# Side-chain requirements of a minibinder against a KTSC domain

The target was a KTSC domain-containing protein from Negativicutes: MELIKVTSSNVAAIGYENGIIEVHFHNGWAYQYPNCNQKIFNDFLNAPSKGQFVHQVLKGHNEVRIL

The starting design was an 84-residue minibinder: SDEEAADADVDPDILANFDMLEHIIKELAAVKAGGGSSSSSSSSGSSAATLKSQISRGVDFIEKNAPKSKKAKKLVAKGRALLQ

The two are predicted to dock like this:
């Protein structure tokens, strides 16, 4: 999965592939959120707060902790 | 409510970390409860060590970014108690 570096106090990089959004945090955590789509990812990229978007939108997508 | 006032200083960008950290703390607590015997299996140790590392990083980050939050202080104390 190709990751895009972002400017955020909490989120370091984000990526999208095959309906899965992957999020890497500055503290070294990484999560995958299935059941997403390109529109949701575009909204994530454009969100004023990446961390708030995760908490409000991505929460409940049966996320998988990979790190 | 009182919870809203206690969280007034919290950066909304880190709210996701509170939920994720709480979940990891619950996972480690469950692992410790299930492995209460004095002898440990080698496979169990690697899972607990991973969770402890994740908790250590999460509490340090939250404490740094939301030191005045009552919710953050609770999570930091809870997580650090499990690390001991």
């Amino acid at each position: 999965m190709e990751l895009i570096k972002v400017t955020s106090s909490n989120v370091a990089a984000i990526g999208y592939e095959n309906g899965i959004i992957e999020v890497h945090f500055h503290n070294g955590w990484a999560y995958q959120y299935p059941n997403c789509n390109q529109k949701i990812f575009n909204d994530f990229l454009n969100a004023p707060s990446k961390g708030q978007f995760v908490h409000q939108v991505l929460k409940g997508h049966n996320e998988v902790r990979i790190l | 409510s009182d919870e809203e006032a206690a969280d007034a200083d919290v950066d909304p960008d880190i709210l996701a970390n509170f939920d994720m950290l709480e979940h990891i703390i619950k996972e480690l607590a469950a692992v410790k409860a299930g492995g209460g015997s004095s002898s440990s299996s080698s496979s169990s140790g690697s899972s607990a060590a991973t969770l402890k590392s994740q908790i250590s990083r999460g509490v340090d980050f939250i404490e740094k970014n939301a030191p005045k939050s009552k919710k953050a202080k609770k999570l930091v104390a809870k997580g650090r108690a499990l690390l001991q």

The site ran from a polar pocket (target S8, S9, N10 and S49), past a helix (target K50 to H55) and an aromatic patch (target F25, W29 and Y31), to the terminal strand (target R65 to L67). Binder helix 2 placed D13 in the pocket and M20, L21 and I24 on the patch, while helix 3 contributed Q54 and F61.

Nothing was tested experimentally, so all structures and effects on binding are model predictions. Each variant was compared with the working design, the best up to that point. Residues belong to the binder unless marked as the target's.

## D11N, I14V and R57K

The variant carrying D11N, I14V and R57K scored below the starting design and was discarded. N11 gained a hydrogen bond to target S9, but the shorter V14 nearly lost contact with target N10, and A16 no longer rested on target H55. The lost packing may have outweighed the new bonds.

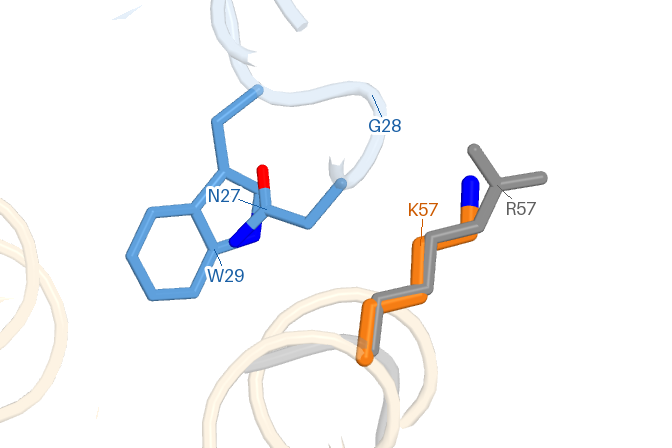
R57K beside target N27, G28 and W29, with the old side chain gray, the new one orange and target residues blue. Each close-up shows one of several predicted models, with close polar atoms joined by dashes; only those that persist from model to model count as bonds in the text.

## D13S, D19F and L51S

D13S, D19F and L51S were predicted to impair binding severely. In helix 2, D13 had hydrogen-bonded to target S8, S9 and S49 and to the target backbone at S9, N10, K50 and G51. The variant could not be placed reliably, but a short, neutral serine was unlikely to sustain that network.

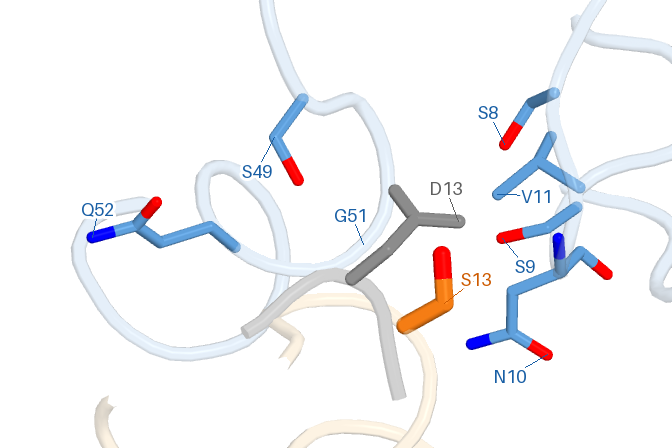
D13S laid onto the earlier pose, with target S8, S9, N10, S49 and G51.

## N17E, Q54E, R57K and F61L

With N17E, Q54E, R57K and F61L, predicted binding was greatly reduced, and no dependable complex emerged. N17 had hydrogen-bonded to target N10, and Q54 to target R65 and the backbone of target L67. Glutamate lacks the donor group of these amides, a possible cause that could not be separated from the other mutations.

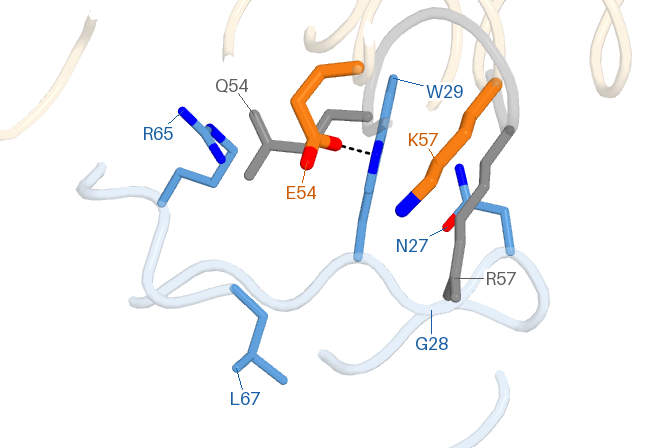
Q54E and R57K near target N27, W29, R65 and L67.

## A16P, S46F, K52A and I62L

The combination of A16P, S46F, K52A and I62L was superior by the score and became the working design. P16, in helix 2, kept alanine's contacts with target V54 and H55 and added target G51. Loop residue S46 had lacked a steady partner, whereas F46 lay against target R65, I66 and L67. Both rings plausibly buried more surface. Positions 52 and 62 remained outside the interface.

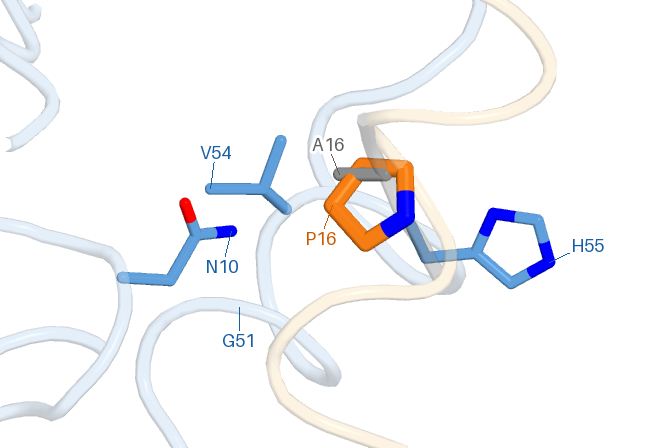
A16P beside target N10, G51, V54 and H55.

## P12N, D13Q and F46I

The predicted effect of P12N, D13Q and F46I was strongly negative, and the binder's position became uncertain. P12 had rested on target Q52, and F46 on the terminal strand. The loss of D13 was a likely contributor, since glutamine is longer and offers no charge to the pocket's hydroxyls and backbone amides.

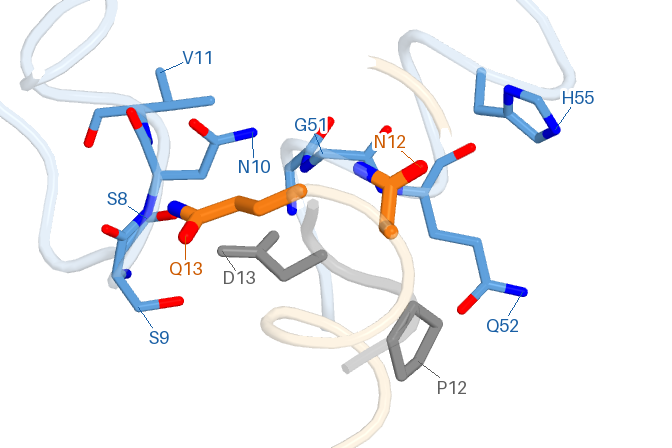
D13Q and P12N laid onto the earlier pose, with target S8, S9, N10, G51 and Q52.

## L21N, F46L and R57E

L21N, F46L and R57E together scored far below the working design, without a credible bound structure. L21 had covered target W29, a role poorly suited to polar asparagine, and R57 had donated a hydrogen bond to the backbone of target G28, which glutamate ordinarily cannot do. Removal of the F46 ring may have compounded these losses.

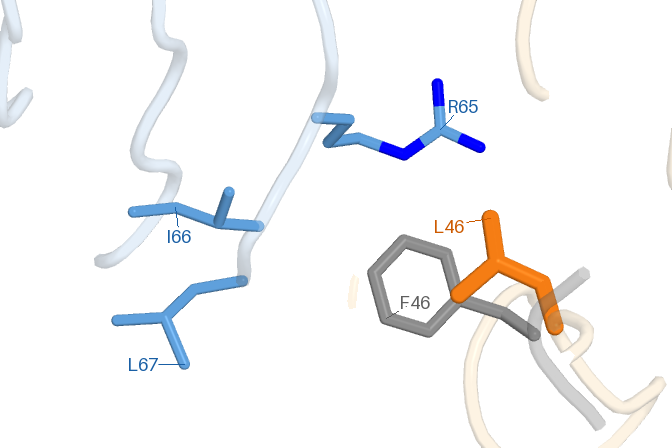
F46L superimposed on the earlier pose, with target R65, I66 and L67.

## L15N, L21Y and F61Y

The L15N, L21Y and F61Y variant was markedly inferior by the score. Y21 stayed on target W29 and hydrogen-bonded to target N27, while Y61 bonded to the backbone of target S9. However, position 15 lost its packing against target H55, and position 61 against target N10. The added polar contacts apparently did not compensate.

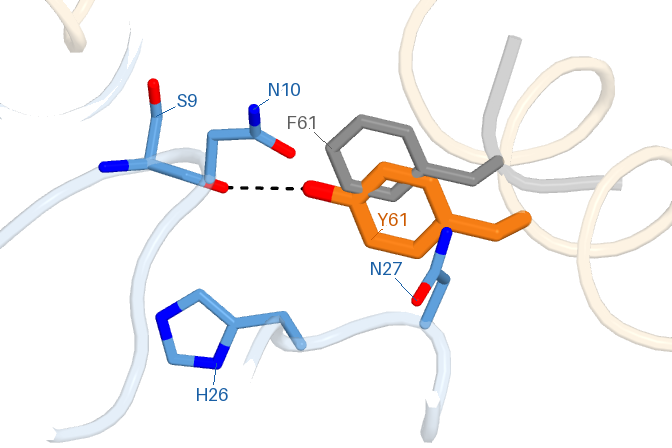
F61Y among target S9, N10, H26 and N27.

## L15T, L21I and Q54I

L15T, L21I and Q54I sharply reduced predicted binding and left the complex unresolved. Isoleucine could not reproduce the side-chain hydrogen bonds of Q54 to target R65 and L67. All three replacements were also β-branched, which may have destabilized their helices.

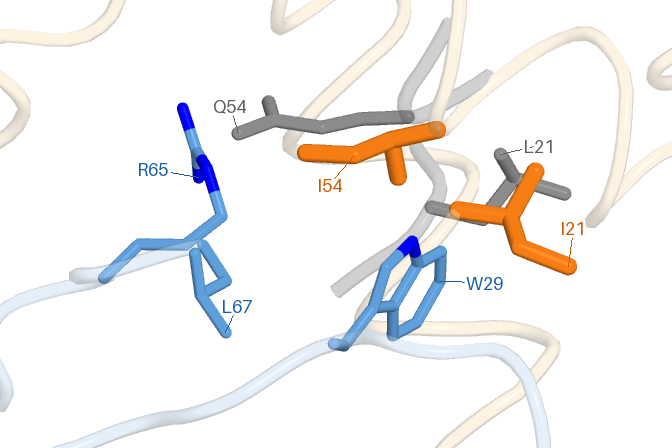
Q54I and L21I laid onto the earlier pose, with target W29, R65 and L67.

## S41K, S44A and V76I

S41K, S44A and V76I were predicted to improve binding and were carried forward. S44 had only grazed target R65, and neither loop residues K41 and A44 nor I76 in helix 4 engaged the target steadily. The contacts did not explain the gain.

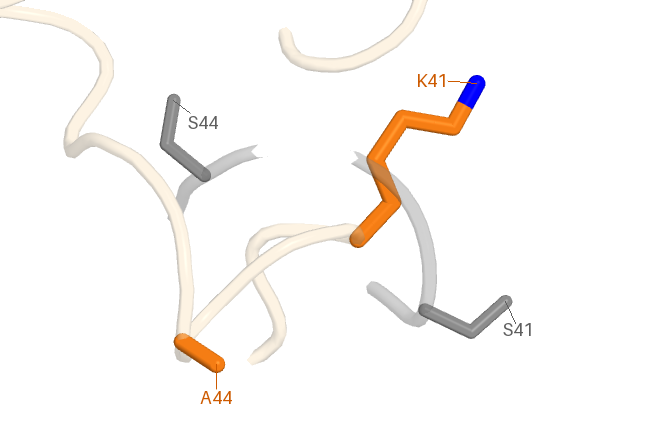
S44A and S41K, with the old binder laid onto the new pose and no target residue close enough to draw.

## P12T, N17S, L21F and I24Q

For P12T, N17S, L21F and I24Q, all in helix 2, the predicted effect was large and negative. T12 hydrogen-bonded to target Q52, S17 bonded to target N10 and N27, and F21 remained on target W29. Q24, however, lost isoleucine's contact with target R65, while F46 and Q54 lost packing on the same strand. A polar residue at 24 may have loosened this end of the interface.

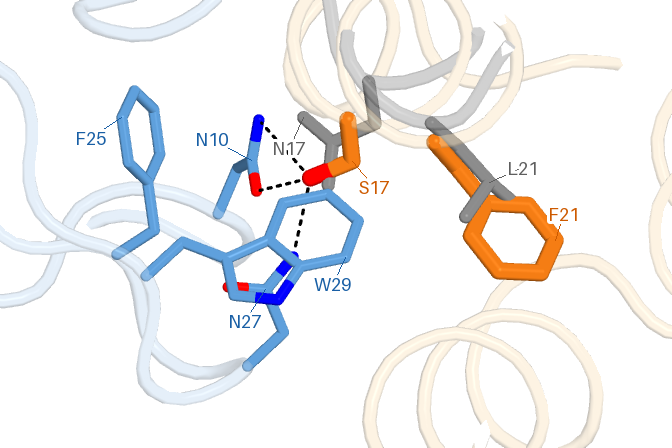
N17S and L21F near target N10, F25, N27 and W29.

## P16A, E27D and F46L

The variant with P16A, E27D and F46L scored well below the working design. A16 packed only against target H55, and L46 lost the ring's hold on target R65 and I66. D27, in helix 2, preserved glutamate's salt bridge to target R65, although Q54 stopped packing there. Reduced burial at both ends of the site was a plausible cause.

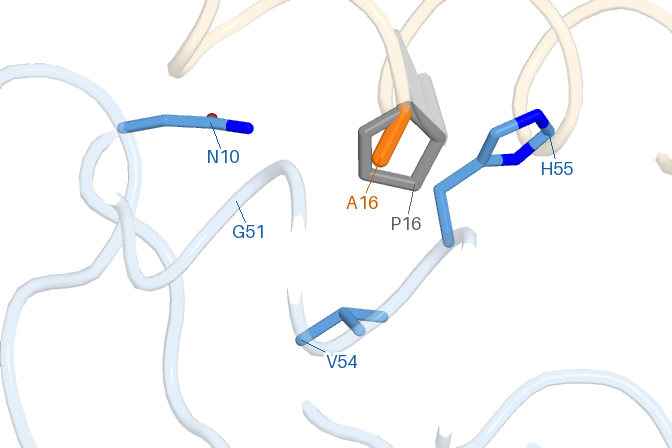
P16A beside target N10, G51, V54 and H55.

## D11E, D13E and E27Q

Predicted binding was much reduced by D11E, D13E and E27Q, and no trustworthy arrangement was obtained. D11 had been hydrogen-bonded to target S9 alongside D13, so lengthening both may have spoiled the fit at the pocket. Neutral Q27 also could not form the salt bridge to target R65.

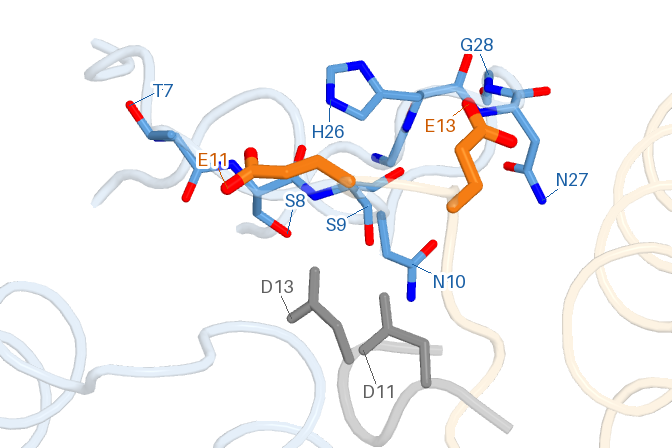
D13E and D11E superimposed on the earlier pose, with target T7, S8, S9 and N10.

## D13E, L51N and R57H

D13E, L51N and R57H gave a variant far inferior by the score. E13 still reached target S8, S49 and G51 but lost the bonds to target S9 and K50, suggesting that the pocket required aspartate's length as well as its charge. In helix 3, N51 gained a hydrogen bond to target R65, while H57 lost arginine's bonds to the backbone of target N27 and G28.

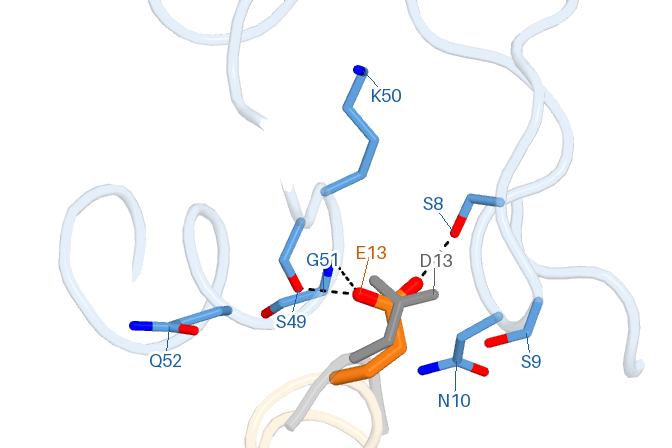
D13E among target S8, S9, N10, S49, K50 and G51.

## P16A, F46S and A52K

The reversions P16A, F46S and A52K were predicted to impair binding substantially. A16 lost target G51, S46 merely brushed target R65, and K52 made no lasting contact. Because L62 remained, the earlier gain probably depended on P16, F46 or both, although an indirect role for A52 was not excluded.

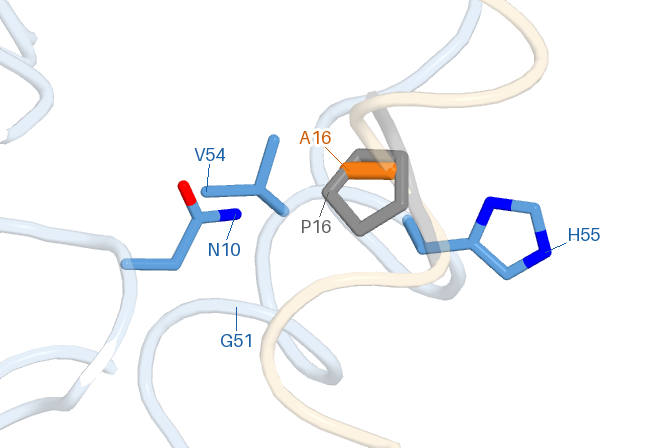
P16A with target N10, G51, V54 and H55.

## D9N, S38A and S42G

The predicted effect of D9N, S38A and S42G was positive, and all three entered the working design. Position 9 in helix 1 and loop positions 38 and 42 had no stable target contact before or after. Altered charge or loop conformation may have mattered, but the interface offered no explanation.

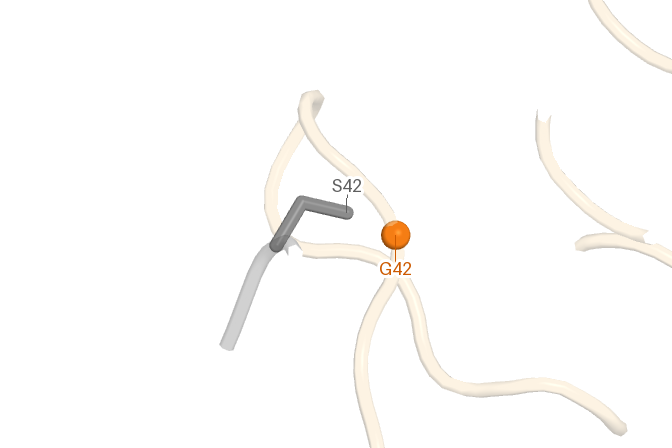
S42G, with no target residue near enough to be shown.

## P16I, E27D and G45N

With P16I, E27D and G45N, the binder scored far below the working design. I16 reached target K59 but gave up target G51, so its extra bulk seemed no substitute for proline's fit. D27 kept the salt bridge, yet Q54 lost its packing on target R65 and its bond to the backbone of target L67. Loop residue N45 stayed outside the interface.

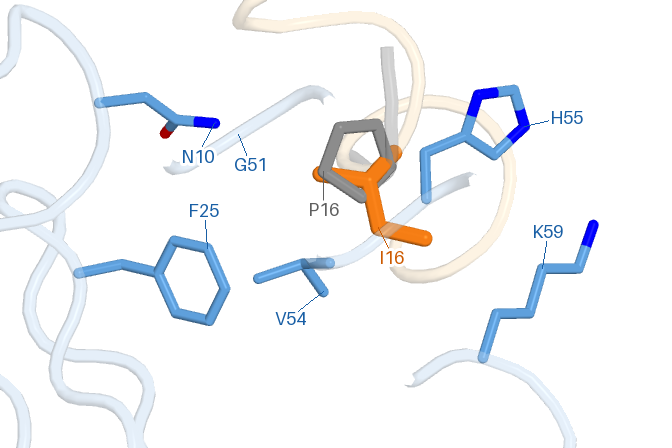
P16I near target G51, V54, H55 and K59.

## P16A, E27D and G36S

P16A, E27D and G36S greatly reduced predicted binding. A16 again lost target G51, and loop residue S36 had no steady partner. As in every E27D variant, the salt bridge survived while Q54 ceased to pack on target R65, perhaps because the shorter acid repositioned the arginine. E27D always accompanied loss of P16, so their effects were inseparable.

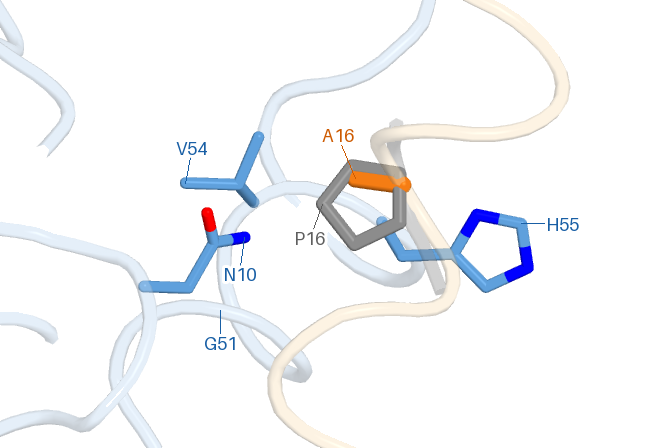
P16A alongside target N10, G51, V54 and H55.

## The resulting design and the requirements of the site

The best design combined D9N, A16P, S38A, S41K, S42G, S44A, S46F, K52A, I62L and V76I, and scored far above the start, with a confidently predicted interface.

Its sequence was: SDEEAADANVDPDILPNFDMLEHIIKELAAVKAGGGSASSKGSAGFSAATLASQISRGVDFLEKNAPKSKKAKKLIAKGRALLQ

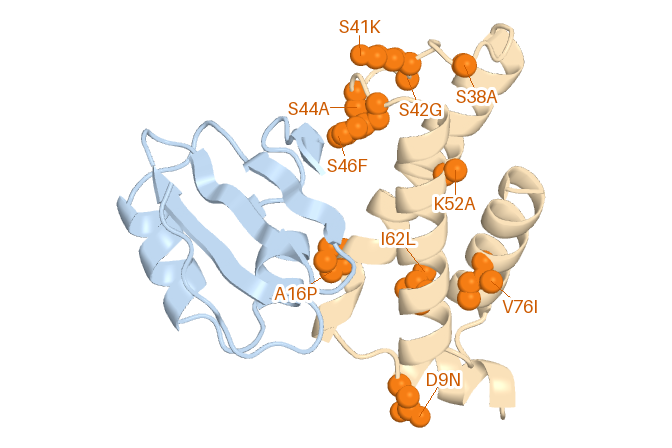
The final complex, with the target pale blue, the binder pale orange and side chains that differ from the start as orange spheres.

Since mutations were always grouped, the preferences at single positions are inferences. At the polar pocket, the predictions favored aspartate at 13, supported by D11, I14 and N17. Against the target helix they favored leucine at 15 and a compact proline at 16. The aromatic patch was covered by nonpolar L21, I24 and M20, the last never varied. At the terminal strand, the preferred groups were an aromatic ring at 46, a glutamine amide at 54 and a glutamate at 27, while R57 and F61 engaged the region around target N27.

The predictions argued against resizing or neutralizing D13, replacing P16 or F46, removing the hydrogen-bond donors at 54 and 57, or making positions 15, 21 and 24 small or polar. Overall, they favored keeping the aspartate network intact and extending close packing across the site, and did not reward extra hydrogen bonds gained at the expense of that packing.